A lone tryptophan, set in a β-strand, is the most distinctive residue of this site on a MoaD/ThiS family protein from Nonomuraea.

The target had this sequence: MALGKVRYWAAAKQAAGVAEETFEAATLGELMTKITENRAELARIVSRSSFLIDGSPVGKRPHDEVPLGDGVTVEVLPPFAGG

The starting design was a 64-residue minibinder with two helices: DSREKKKFLREVIKWTQSYLNQLQAKKKKAKKKGGKKKAEAAAAEEIAEARELLRFLRRLLRSL

Predicted structure:
């Protein structure tokens, strides 16, 4: 398990209610599950969002196969409308 | 692949710039009504956040 920081931008920040928070998760998929628990609005935004892991886009990799290292910063970038 | 990274960052920069333009137009409209108060302060804060994100994204794109 890794200790990291997730940062929310724009609509994701509004839905989360905070600009950033710490997390414990081993993969991007686990992080997405944890941050969306009991947060229906955030879950809808995250499902259509793009992610940066320490500044690098995730691309086409399945999220459950993307490992997170200690001290990682994950950026949540909501989509442009309709996109 | 750096081509795909650049393409992604250009898309997000486009979105962020469009969002900033919308916020600035909204603030100009509120100013034209003459009164304002909390609405203008909220708009200014959103503008500052959009500019910070745009600065961050442009820095990433330049590093590629």
């Amino acid at each position: 398990m890794a200790l990291g920081k997730v940062r929310y931008w724009a609509a994701a920040k509004q839905a989360a209610g905070v600009a950033e928070e710490t997390f414990e998760a081993a993969t991007l998929g686990e992080l997405m599950t944890k941050i969306t628990e009991n947060r229906a609005e955030l879950a809808r935004i995250v499902s259509r969002s793009s992610f940066l892991i320490d500044g690098s886009p995730v691309g086409k990799r399945p999220h459950d196969e993307v490992p997170l290292g200690d001290g990682v910063t994950v950026e949540v970038l909501p989509p442009f409308a309709g996109g | 692949d750096s081509r795909e990274k650049k393409k992604f960052l250009r898309e997000v920069i486009k979105w962020t710039q469009s969002y900033l333009n919308q916020l600035q137009a909204k603030k100009k409209k509120a100013k034209k009504k003459g009164g304002k108060k909390k609405a203008e302060a909220a708009a200014a804060e959103e503008i500052a956040e959009a500019r910070e994100l745009l600065r961050f994204l442009r820095r990433l794109l330049r590093s590629l």

Nothing here was measured experimentally; the structures and binding effects are all computational predictions.

The first round combined W15->F in the binder's first helix with L53->M and F56->R in its second. The starting design had no reliable placement on the target, so the old residues had no assignable partners. Computed binding went down. The variant could not be placed either, leaving no structural explanation, and the start remained the running best.

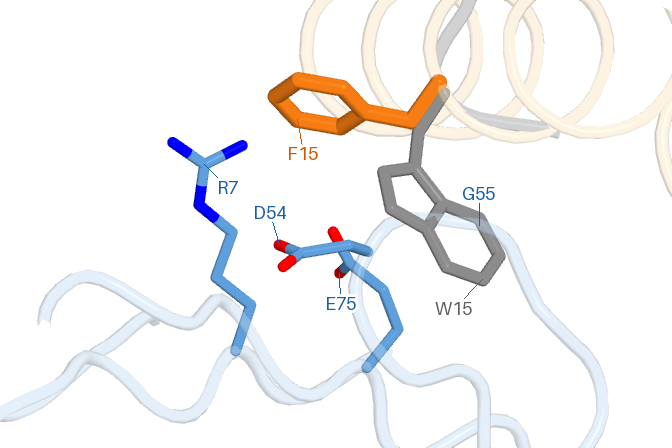
W15->F near target R7, D54, G55 and E75, with the old binder laid onto the new pose, the old side chain gray, the new one orange and target residues blue. The close-ups each come from a single predicted structure, whose polar contacts are dashed; the description keeps to bonds found in a majority of the models.

Round two made the single substitution L9->F in the first helix, again with no known contacts to lose. Computed binding went up, and F9 was kept. The binder now took a defined position, with the new ring against target L52, on a strand, and P57, in a loop. The broader aromatic face probably covered this nonpolar patch better than leucine could.

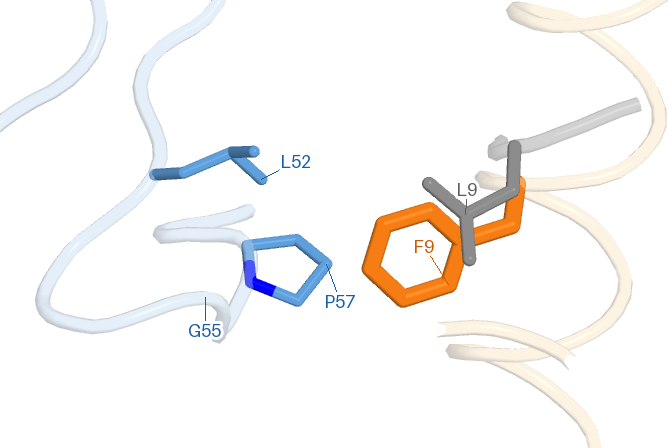
L9->F beside target L52, G55 and P57.

Next came L60->F, at a second-helix leucine that rested on target G55. This was predicted to destabilize the complex, and the binder lost its defined position. Packing against glycine means lying close to the backbone, where there may have been too little room for a rigid ring.

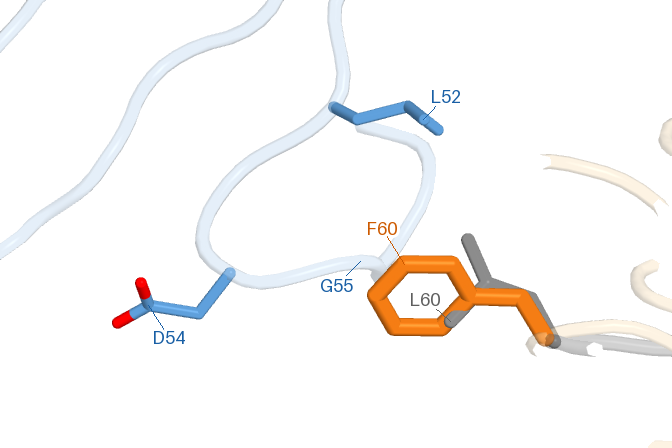
L60->F with target L52, D54 and G55.

In round four, L53->G removed a second-helix side chain that lay against the target's tryptophan, W9. Computed binding fell sharply, and no dependable docking remained. Glycine offers the indole almost no surface and also loosens a helix, so both effects may have contributed.

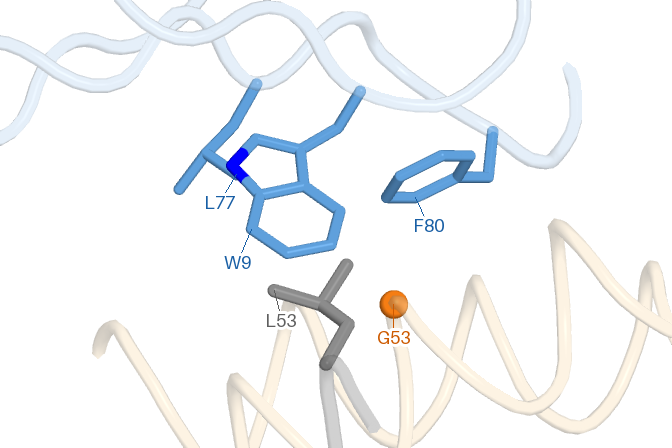
L53->G facing target W9, L77 and F80.

Round five paired F9->T with L53->D, altering the binder's contacts with target L52 and P57 and with target W9, respectively. The pair was predicted to destabilize the complex greatly, and the binder's position became uncertain. Both substitutions put small polar groups where hydrophobic ones had packed, a likely cause, though their shares could not be separated.

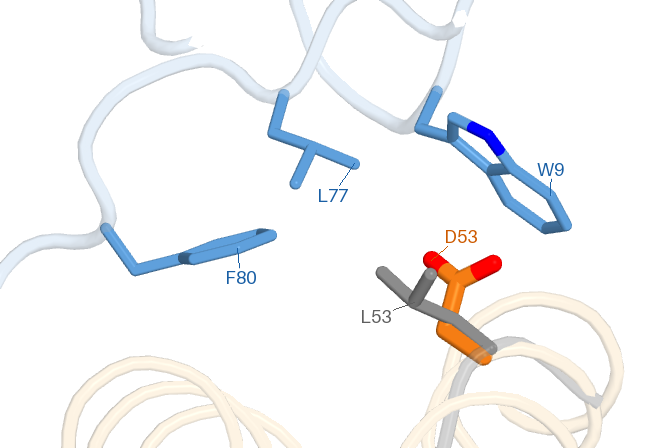
L53->D near target W9, L77 and F80, with the variant laid onto the earlier design's pose.

R51->K, in round six, changed a second-helix arginine that had no lasting contact with the target. Computed binding was essentially unchanged, and the substitution was not kept. Lysine found no partner either, and presumably one positive charge served as well as another away from the interface.

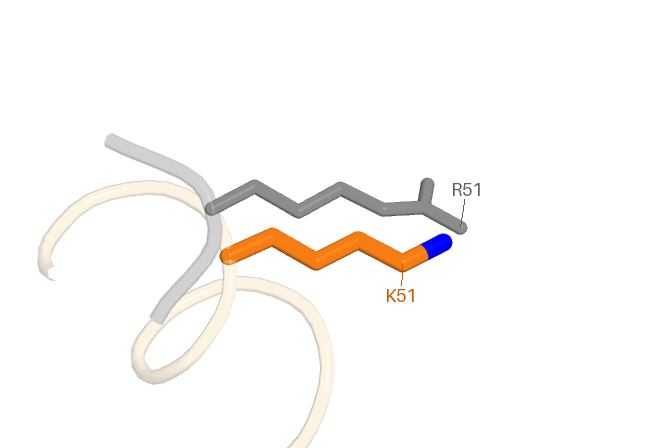
R51->K, with no target residue close enough to be drawn.

Round seven brought K5->M, Y19->I and E52->Y. In the running best, binder K5 leaned on target P57, binder Y19 grazed target A10, and binder E52 lay against target W9. Computed binding dropped steeply. Without a trustworthy model of the complex, no single substitution could be blamed, but more hydrophobic side chains were evidently no guarantee of a better fit.

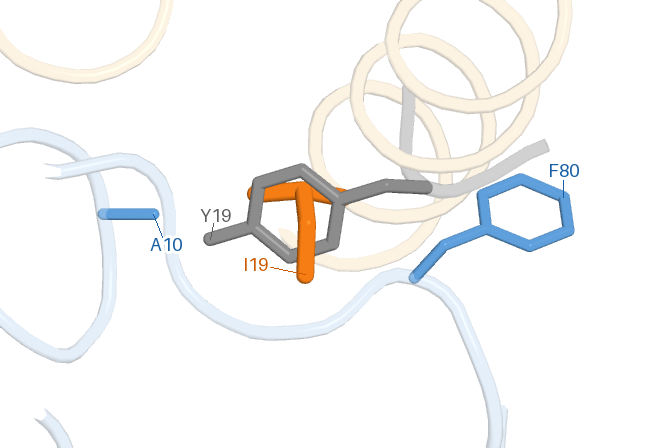
Y19->I alongside target A10 and F80.

In round eight, F9->L and L53->N again changed the binder's ring on target L52 and P57 and its leucine on target W9. The prediction was a strongly destabilized complex, with no settled arrangement. Returning to leucine undid the gain of round two, and asparagine, polar and poorly suited to helices, was probably a bad partner for the indole.

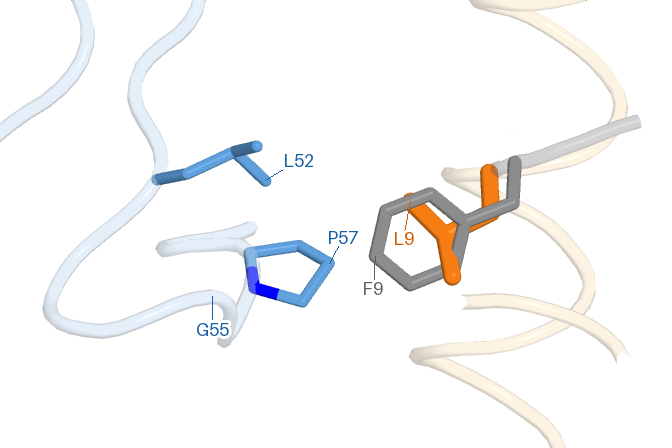
F9->L next to target L52, G55 and P57.

Round nine combined V12->T, K32->A and E52->D. Binder V12 had only brushed target L77, binder K32 had no regular partner, and binder E52 lay against target W9. Computed binding rose, and all three joined F9 in the running best. Neither T12 nor A32 held a contact, and D52 merely skimmed the tryptophan. The gains appeared elsewhere, as binder T16 met target F80 and binder F56 settled onto target W9 and L52. Smaller or less sticky side chains may have let the helices reseat, although no substitution was tested alone.

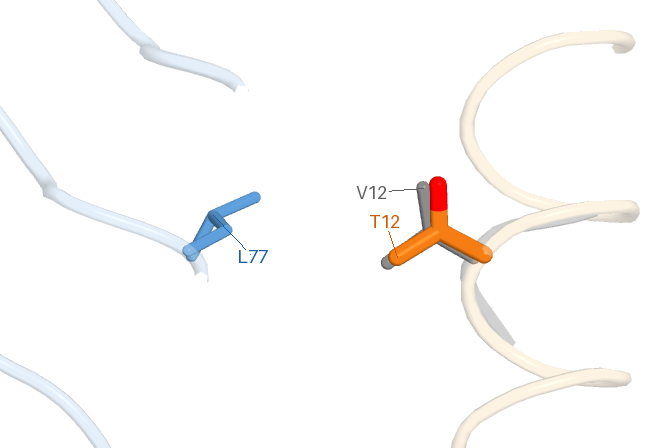
V12->T beside target L77.

Round ten tried F8->S with D52->W. Binder F8 sat among target S50, L52, P57 and L77, whereas binder D52 was only at the fringe of target W9. Computed binding went far down. The binder adopted a different pose, in which S8 reached only target P57 and the new tryptophan had no consistent partner. Losing the phenyl ring seemed the likelier cause, but the added bulk could also have mattered.

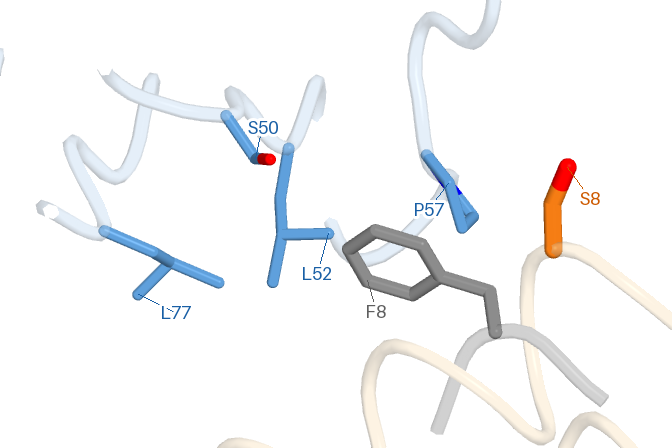
F8->S among target S50, L52, P57 and L77.

In round eleven, L53->D was made alone, at a leucine that now touched both target W9 and F80. It was predicted to destabilize the complex severely, and the binder could no longer be placed reliably. A carboxylate is costly to strip of water beside aromatic rings. Together with the glycine and asparagine variants, this suggested that the position needed nonpolar bulk.

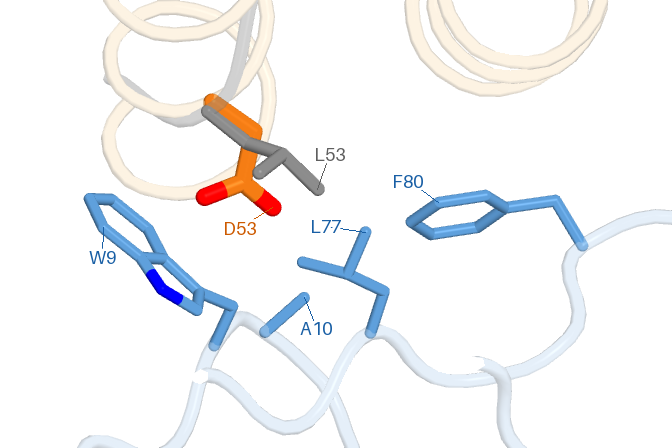
L53->D with target W9, A10, L77 and F80, the variant superimposed on the earlier design's pose.

F8->H followed, changing only the ring held by target S50, L52, P57 and L77. Computed binding went down by a wide margin, and no clear binding mode survived. Histidine is aromatic but smaller and more polar, so this hollow apparently depended on the size and hydrophobicity of phenylalanine, which serine had also lacked.

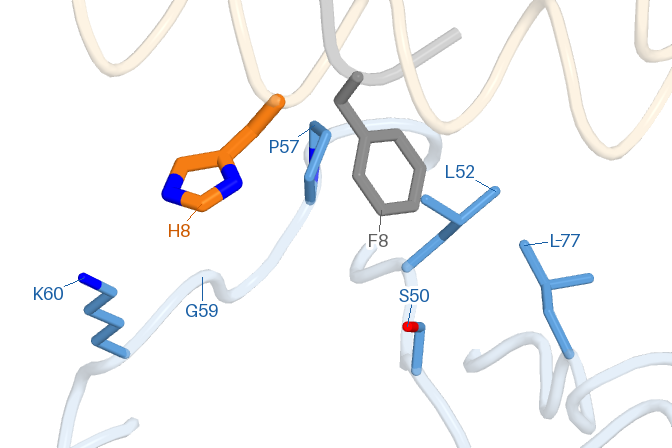
F8->H surrounded by target S50, L52, P57, G59, K60 and L77.

Round thirteen made E49->M in the second helix. The glutamate had touched target A10, formed a salt bridge with target K13 and hydrogen-bonded to target Q14. The substitution was predicted to stabilize the complex and was carried forward. Methionine packed against the same residues, while binder K5 slipped off target P57. Exposed polar bonds compete with water, and a flexible nonpolar chain may have gained more from the alanine and the aliphatic stems of the lysine and glutamine.

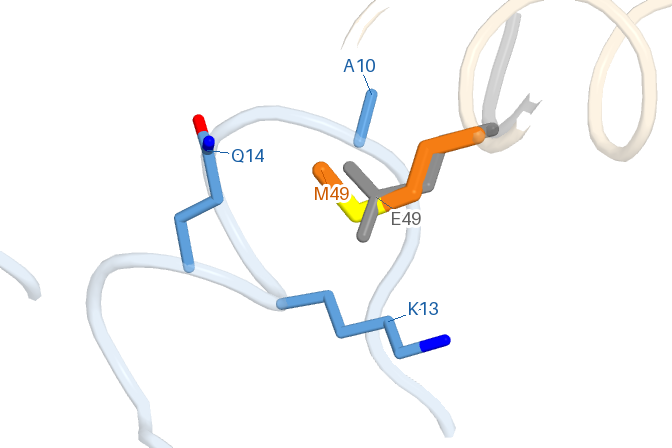
E49->M against target A10, K13 and Q14.

In round fourteen, T16->V replaced the first-helix threonine that rested on target F80. Down went computed binding. Valine kept no regular contact, and binder F56 lost touch with target L52. Because the two side chains are nearly the same shape, threonine's hydroxyl may have helped set the binder's position, though no hydrogen bond to the target was seen to explain this.

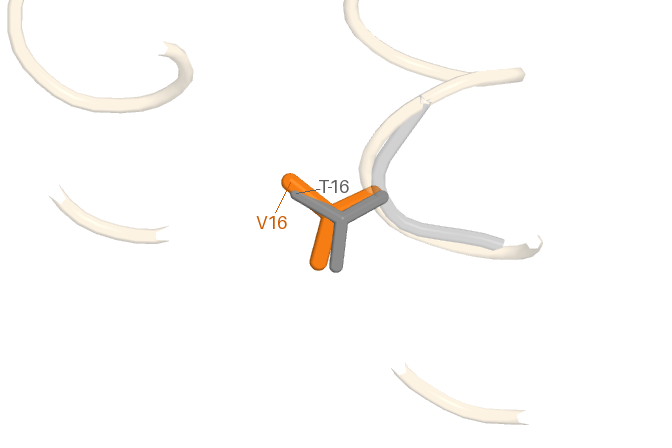
T16->V, with the old binder laid onto the new pose and no target residue near enough to be drawn.

Round fifteen joined K29->A, at a lysine without a steady partner, to E46->Q, at a glutamate just within reach of target Q14. Computed binding went up, and both entered the running best. Binder A29 stayed clear of the target and Q46 made the same glancing contact, so the interface did not explain the gain.

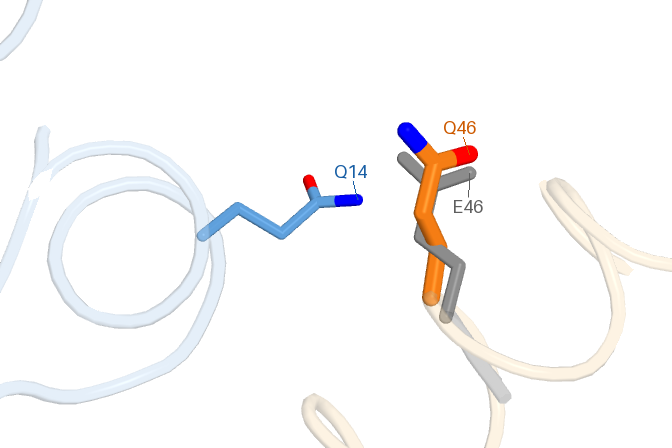
E46->Q near target Q14.

M49->E, in round sixteen, restored glutamate where methionine lay across target A10, K13 and Q14. The reversal was predicted to destabilize the complex. Glutamate touched target A10 and Q14 and hydrogen-bonded to the latter, but it did not engage K13. This supported the idea that nonpolar packing suited that edge better.

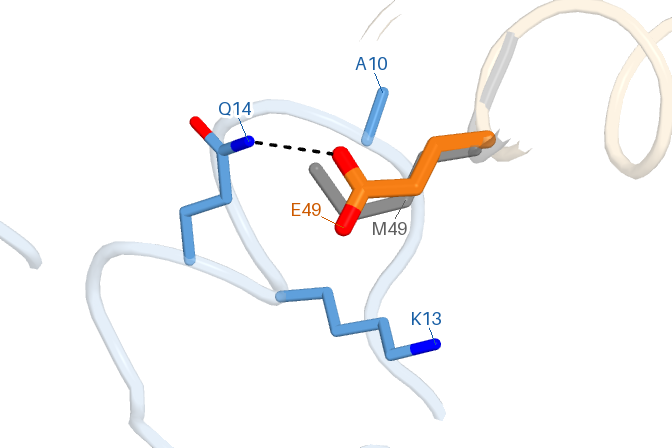
M49->E beside target A10, K13 and Q14.

Round seventeen combined K5->L, F9->L and D52->R. By then binder K5 hydrogen-bonded to target S56, binder F9 rested on target L52, and binder D52 skimmed target W9. Computed binding fell heavily, and the binder had no reliable placement. Loss of the phenylalanine probably contributed, given round two, but the other substitutions could not be cleared.

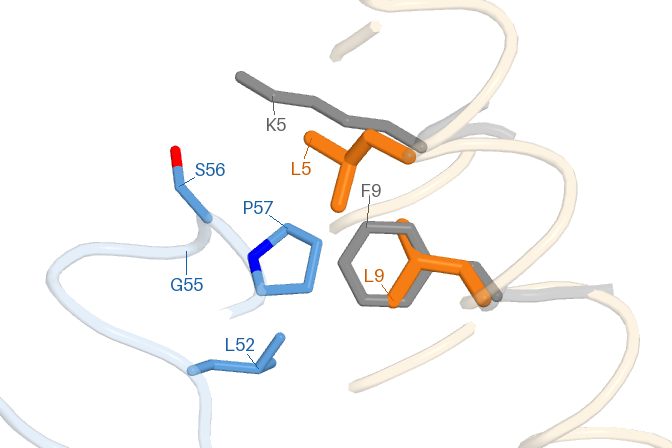
K5->L and F9->L with target L52, G55, S56 and P57.

In round eighteen, K5->S alone replaced the lysine bonded to target S56. This was predicted to stabilize the complex, and it was kept. Serine gave up the hydrogen bond and tucked against target P57. A short side chain may have fitted beside the loop without the cost of ordering a long, flexible one.

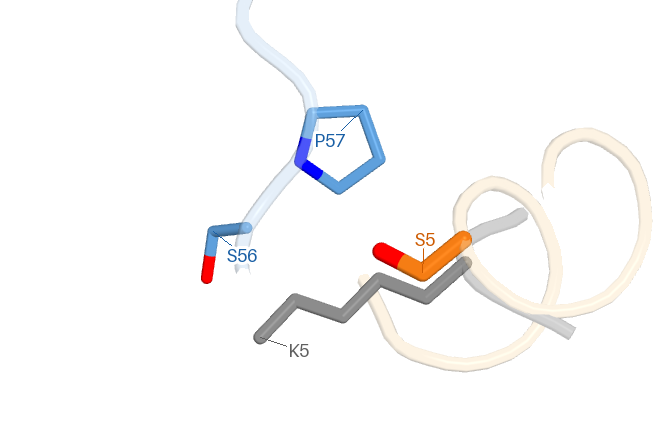
K5->S next to target S56 and P57.

That design was the best overall, with computed binding far above the start. It carried K5->S, L9->F, V12->T, K29->A, K32->A, E46->Q, E49->M and E52->D, and its interface was modelled with confidence.

Its sequence was: DSRESKKFFRETIKWTQSYLNQLQAKKKAAKAKGGKKKAEAAAAEQIAMARDLLRFLRRLLRSL

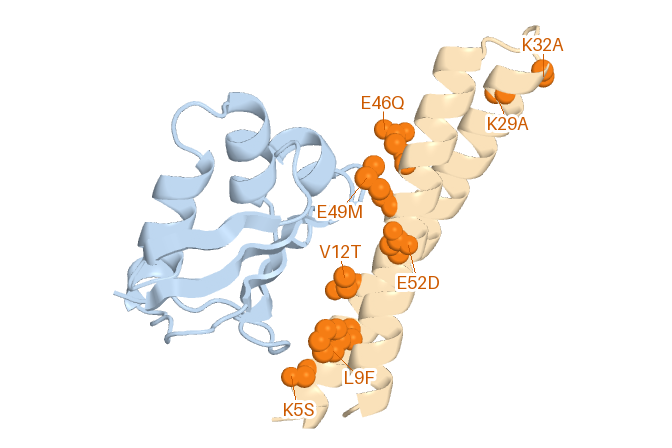
The whole final complex, with the target pale blue, the binder pale orange and the side chains that differ from the start as orange spheres.

For this target, the predictions favored a largely hydrophobic face spread over both helices. On the first, that meant phenylalanine at position 8 to fill the space among target S50, L52, P57 and L77, and another at 9 to cover target L52 and P57. A small serine at 5 suited the same proline, while threonine at 16 and tyrosine at 19 met target F80. On the second helix, they favored methionine at 49 across target A10, K13 and Q14, and leucine at 53 against target W9 and F80. Binder F56 completed the face on target W9, L52 and E75, although neither it nor Y19 was varied alone. The predictions argued against smaller or more polar side chains at binder positions 8, 9 and 53, and against glutamate at 49, valine at 16 and phenylalanine at 60.